The target was the FAD assembly factor SdhE from Hyphomicrobium.

Target sequence: MSDELEVRRRRALWRAGHRGTKELDILVGRFADARLAGMSLDDLEGFERFLKATEPEIQHWLLGPEGGAAGTEFADVVDEIRRFHGLA

Starting minibinder sequence: SRFRRRVARLLRKLRRRSRRAERKLRRLLRRARGERGEKRAVLRFMSEAKGEISGDPEIRREIDELYDVLVEEIQQ

Every structure and every effect reported here rested on a computer prediction of the interface, and none was measured.

The first design changed Arg36 to Trp in the binder's third helix, and the modelled interface deteriorated. Arg36 had made no consistent contact with the target, and with Trp in its place the binder could not be positioned with confidence. The swap traded a flexible, charged side chain that is comfortable in water for a large aromatic one. That may have disturbed the binder's own structure, but the contacts offered no explanation. The starting design remained the current lead.

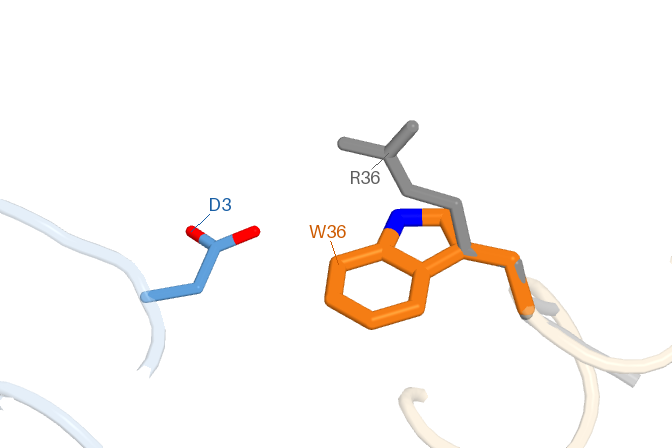
Arg36 to Trp near target Asp3, with the variant laid onto the earlier design's pose, the old side chain in gray, the new one in orange and the target's residues in blue. Each close-up shows one of several predicted models, with close polar atoms joined by dashes; the discussion ignores those that don't recur across predictions.

The next design swapped Lys50 to Leu, also in the third helix, and was predicted to bind better. Lys50 had only grazed the target's Trp14 and His18, whereas Leu50 packed against Trp14. The broad indole ring of a tryptophan is a good partner for a branched hydrocarbon side chain, which can cover it without carrying a charge away from water, and this probably helped.

Nearby contacts shifted too. Binder Ser47 gained a hydrogen bond to target Arg10. In the binder's loop, Ser54 began to rest against Trp14 but gave up its hydrogen bond to His18, and Ile53 lost its contact with Trp14. The benefit may therefore have come from the whole rearrangement. This design became the current lead, and Leu50 was carried forward.

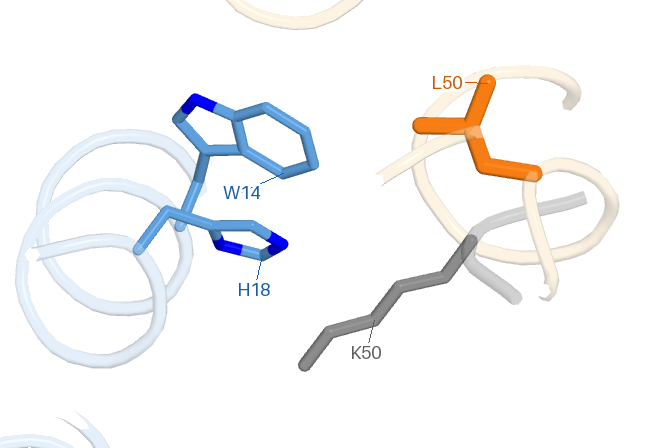
Lys50 to Leu, shown with target Trp14 and His18.

With Val71 changed to Met in the binder's fourth helix, the modelled interface deteriorated sharply. Val71 had sat against Val7, Arg8 and Arg11 on a helix of the target, where it could meet both a small nonpolar residue and the hydrocarbon stems of two arginines. The Met variant gave no reliable binding arrangement. Both residues are hydrophobic, so the likelier problem was shape: the longer methionine may not have fitted a space that suited compact valine. Val71 was kept.

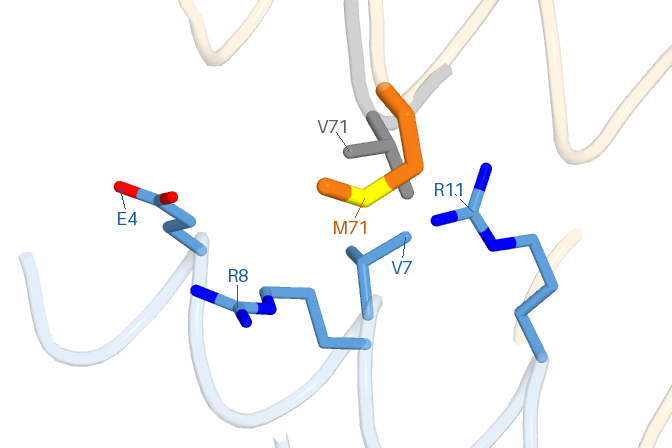
Val71 to Met, shown with target Glu4, Val7, Arg8 and Arg11.

Swapping Leu43 to Arg in the binder's third helix gave a design that was predicted to bind worse. Leu43 had packed against target Arg10, and after the swap the position of the binder became uncertain. A leucine can lie along the nonpolar part of an arginine at no electrostatic cost. A second arginine would bring like charges together, which was a plausible reason for the loss. The swap was dropped.

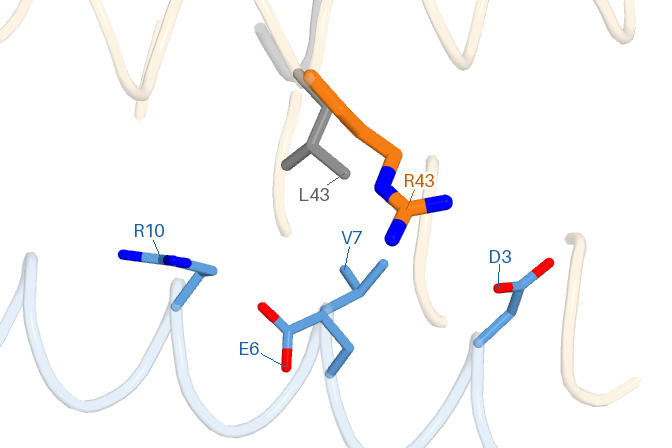
Leu43 to Arg, shown with target Asp3, Glu6, Val7 and Arg10.

Ile63 to Arg, in the binder's fourth helix, made the modelled interface much worse. Ile63 had been one of several binder side chains gathered around target Trp14, along with Leu50, Ser54, Arg60 and Tyr67. With Arg63, no dependable complex emerged. Arginine can stack on tryptophan, as the contact from Arg60 suggested, but it needs room for its length and water or polar partners for its charge. Position 63 probably lacked that room, and the current lead was unchanged.

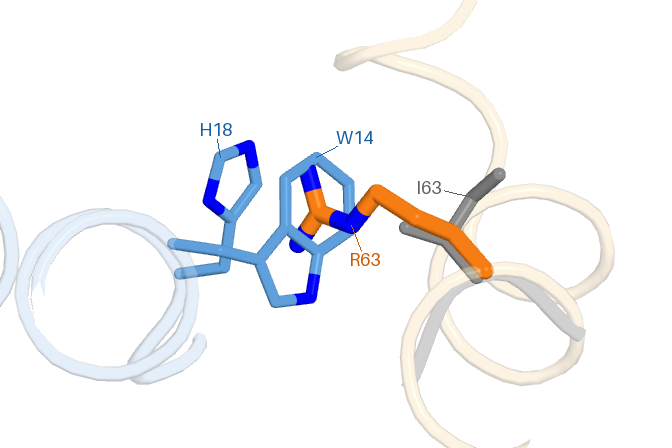
Ile63 to Arg, laid onto the earlier design's pose and shown with target Trp14 and His18.

Another design replaced Asp68 with Tyr in the same helix, and its predicted binding was far worse. Asp68 had formed salt bridges with both Arg11 and Arg15 of the target. Lying four residues apart, these arginines projected from the same side of their helix, where a single carboxylate could reach both. The Tyr variant could not be placed on the target with any certainty. Removing the negative charge and adding a bulky ring probably undid an important anchor, so Asp68 stayed.

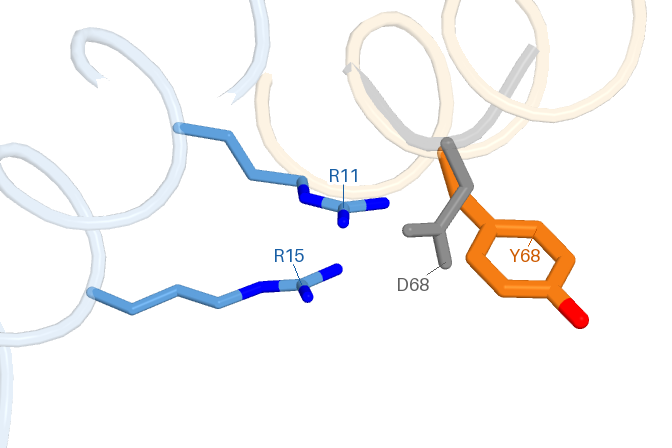
Asp68 to Tyr, laid onto the earlier design's pose and shown with target Arg11 and Arg15.

When Ser54 was changed to Phe in the loop between the binder's third and fourth helices, the modelled interface deteriorated. Ser54 had rested against target Trp14, while Phe54 made only a glancing contact with His18. Binder Leu50 also lost its packing against Trp14. An aromatic ring might have seemed a natural partner for these two target rings, but the loop apparently could not present it in a useful position, and the tryptophan ended up with fewer partners. The current lead kept its serine.

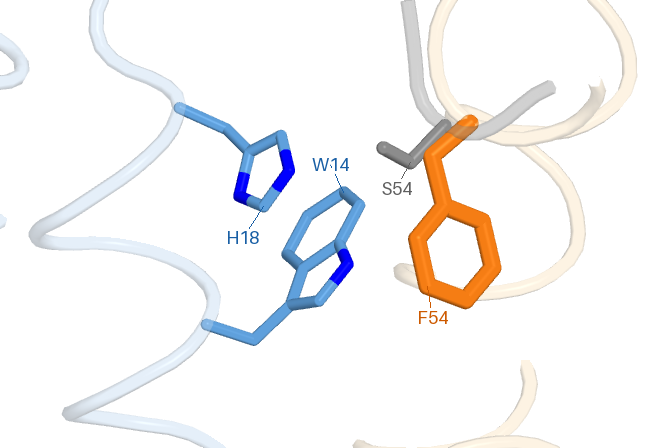
Ser54 to Phe, shown with target Trp14 and His18.

The design that took Ile63 to Met was predicted to bind much worse. In place of the fourth-helix isoleucine's contact with target Trp14, there was again no trustworthy arrangement of the two proteins. Methionine is uncharged and hydrophobic, so the earlier result with arginine could not be put down to charge alone. Both replacements were longer than isoleucine and lacked its branch next to the backbone, which suggested that this site depended on a compact shape. The swap was not kept.

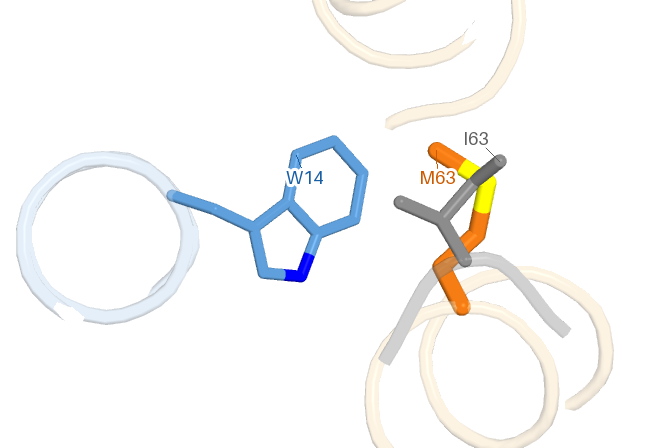
Ile63 to Met, shown with target Trp14.

Near the end of the binder's fourth helix, Ile74 was swapped to Arg, and the modelled interface deteriorated. Ile74 had packed against target Asp3, Glu4 and Val7. Arg74 kept all of these contacts and added a salt bridge to Asp3. Elsewhere, binder Leu43 moved from target Arg10 to Val7 and binder Asp64 came against Trp14, while Ser47 lost its hydrogen bond to Arg10 and Ser54 lost its contact with Trp14.

A salt bridge at the wet edge of an interface often yields little, because both charges are already well solvated. Here it seemed not to repay the loss of a nonpolar side chain beside target Val7 and the disturbance farther along the binder. The current lead stood.

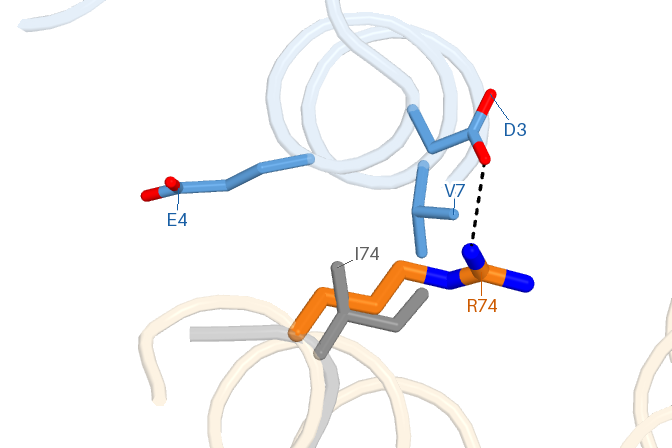
Ile74 to Arg, shown with target Asp3, Glu4 and Val7.

Changing Asp68 to Glu in the binder's fourth helix led to worse predicted binding. Glu68 formed the same salt bridges to target Arg11 and Arg15 as Asp68 had, so the contacts alone did not account for the difference. The extra methylene may have placed the carboxylate less well, or made the side chain more costly to hold still. The loss was milder than with tyrosine, consistent with charge mattering most and length refining the fit. Asp68 was retained.

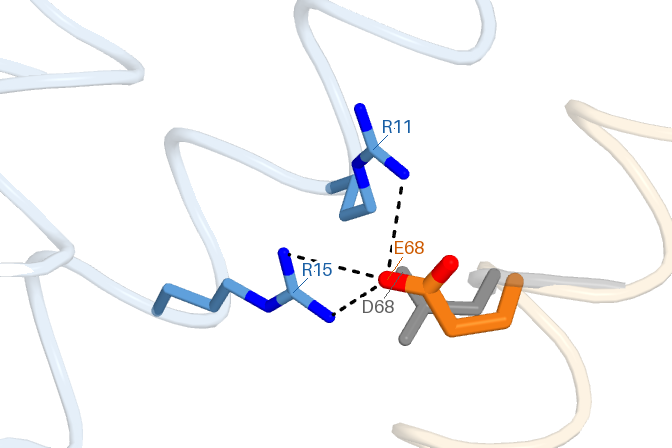
Asp68 to Glu, shown with target Arg11 and Arg15.

Ile63 to Val left the modelled interface essentially unchanged. Val63 packed against target Trp14 from the fourth helix just as Ile63 had. Valine is one carbon smaller but shares the branch next to the backbone. Set beside the arginine and methionine designs, this supported the idea that the position needed a short, branched, nonpolar residue, and that isoleucine's extra carbon contributed little. With nothing gained, the current lead kept Ile63.

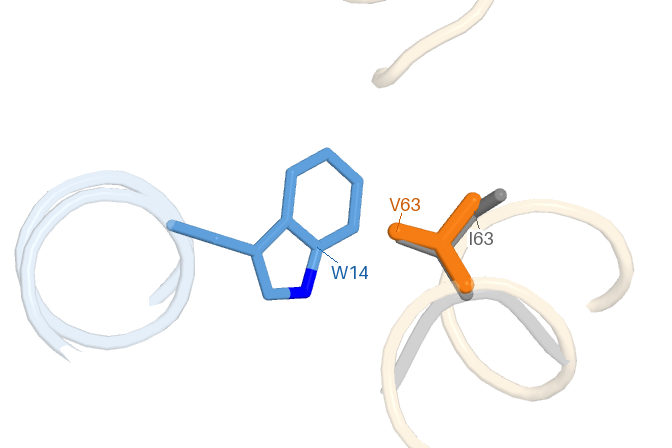
Ile63 to Val, shown with target Trp14.

A design with Asp68 changed to Trp showed a large deterioration of the modelled interface. The fourth-helix aspartate that had bridged target Arg11 and Arg15 was gone, and the binder had no well-defined position on the target. Aromatic rings can interact favorably with arginine, but tryptophan, like tyrosine, apparently could not stand in for a small acid between these two positive charges. The swap was discarded.

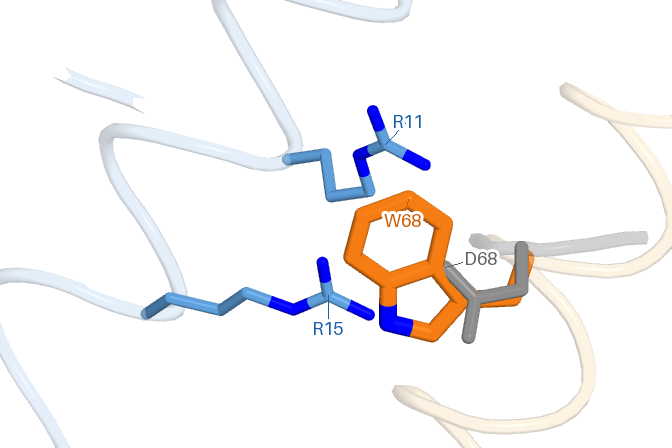
Asp68 to Trp, laid onto the earlier design's pose and shown with target Arg11 and Arg15.

Ile74 was then swapped to Leu, and the modelled interface improved greatly. From the end of the fourth helix, Leu74 packed against target Asp3, Glu4 and Val7, the same residues that Ile74 had touched. Binder Leu43 shifted from target Arg10 to Val7, although that shift had also occurred in the Arg74 design and so was unlikely to explain the gain by itself.

The contacts gave little reason for so large an effect. Leucine has the same atoms as isoleucine but branches one carbon farther out, which may have fitted it more snugly against Val7 while keeping the patch nonpolar. It also favors a helix more strongly, and may have steadied this end of the binder. The design became the current lead, carrying both Leu50 and Leu74.

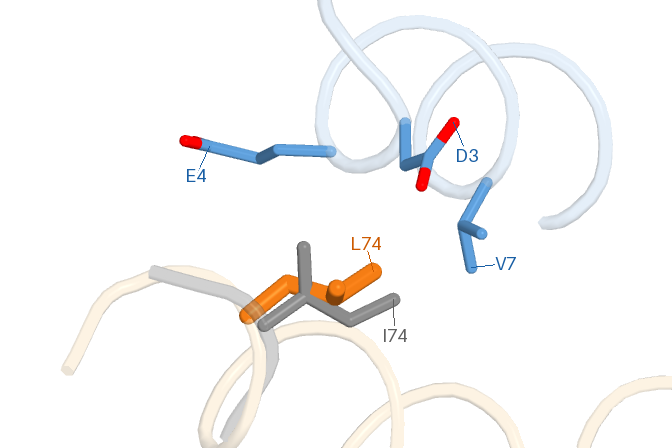
Ile74 to Leu, shown with target Asp3, Glu4 and Val7.

In the binder's first helix, Leu10 was changed to Phe, and the design was predicted to bind worse than the current lead. Neither side chain made lasting contact with the target, so the interface did not explain the result. The larger ring may have altered how the binder's own helices packed together. Leu10 was left in place.

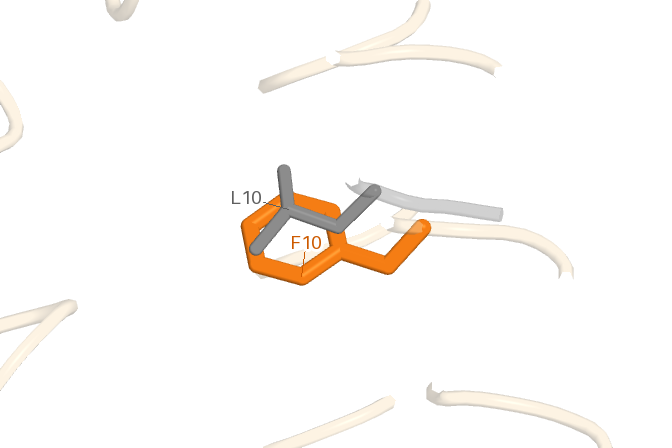
Leu10 to Phe, with no target residue close enough to be drawn.

The modelled interface deteriorated when Arg6 was swapped to Gln, also in the binder's first helix. This position had no stable contact with the target before or after the swap, yet the hydrogen bond from binder Ser47 to target Arg10 disappeared. Any effect was presumably indirect, perhaps a small shift in the binder's helices after the loss of a charge. The swap was not carried forward.

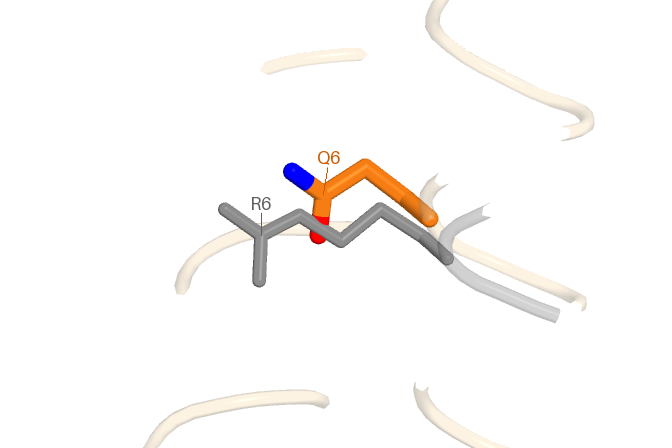
Arg6 to Gln, with no target residue close enough to be drawn.

Replacing Ser54 with Ala in the binder's loop made predicted binding worse. In the current lead, Ser54 lay against both Trp14 and His18 of the target, whereas Ala54 merely brushed His18. Alanine differs from serine only in lacking the hydroxyl, so that group may have filled a small gap or helped to shape the loop. Since the larger phenylalanine had also done worse, the position seemed to suit a small polar side chain, and Ser54 stayed.

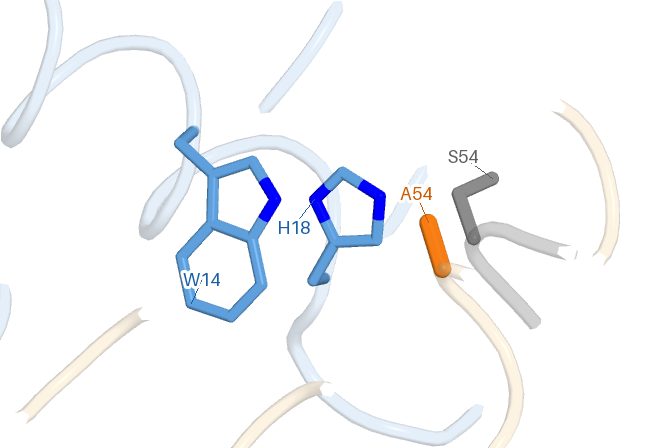
Ser54 to Ala, shown with target Trp14 and His18.

Asp68 to Tyr was tried again, this time with Leu74 present, and the design was predicted to bind far worse. The salt bridges from the fourth helix to target Arg11 and Arg15 were lost with the aspartate, and once more the binder could not be confidently placed. The gain from Leu74 evidently did not make this charge pairing dispensable. The current lead was unchanged.

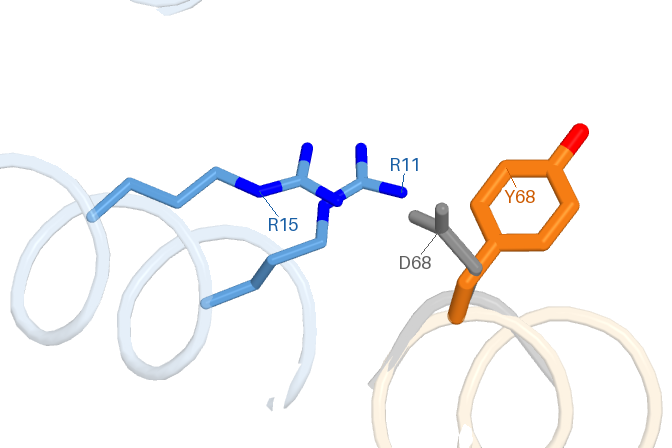
Asp68 to Tyr, laid onto the earlier design's pose and shown with target Arg11 and Arg15.

The best design overall carried two swaps, Lys50 to Leu and Ile74 to Leu. It was predicted to bind far better than the starting design, and its interface was modelled with confidence.

Final sequence: SRFRRRVARLLRKLRRRSRRAERKLRRLLRRARGERGEKRAVLRFMSEALGEISGDPEIRREIDELYDVLVEELQQ

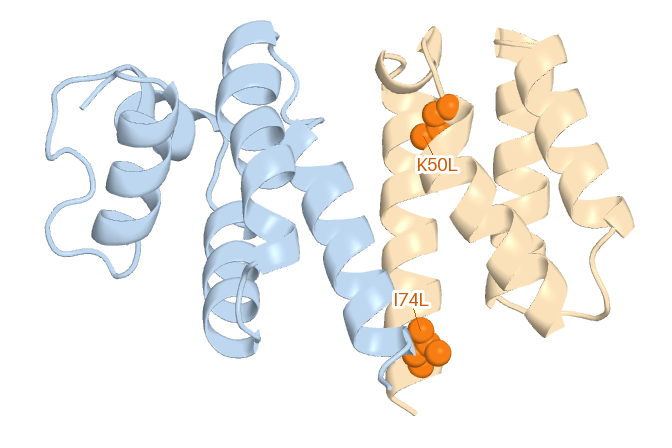
The whole final complex, with the target in pale blue, the binder in pale orange and the side chains that differ from the start as orange spheres.

Taken together, the predictions favored a binder that laid its third and fourth helices along the target's helical face from Asp3 to Arg15, with the connecting loop beside His18. Around target Trp14, they favored leucine at binder position 50, a compact branched residue such as isoleucine or valine at 63, and serine at 54. Around target Val7, they favored closely fitted nonpolar side chains: leucine at 43, valine at 71 and especially leucine at 74. Between these patches, target Arg11 and Arg15 called for an acid at 68, with aspartate preferred to glutamate.

Other binder residues completed the modelled interface but were never varied, so their importance was untested. Ser47 hydrogen-bonded to target Arg10, Arg60 lay against Trp14 and His18, Asp64 paired with Arg15, Tyr67 spanned Arg10, Arg11 and Trp14, and Gln75 hydrogen-bonded to Glu4.

The predictions disfavored longer side chains at binder positions 63 and 71, aromatic rings at 54 and 68, and alanine at 54. They also disfavored arginine in place of the nonpolar residues at 43, 63 and 74, even where it made a new salt bridge. The swaps at 6, 10 and 36 all did worse, so lying outside the interface did not make a position free to change.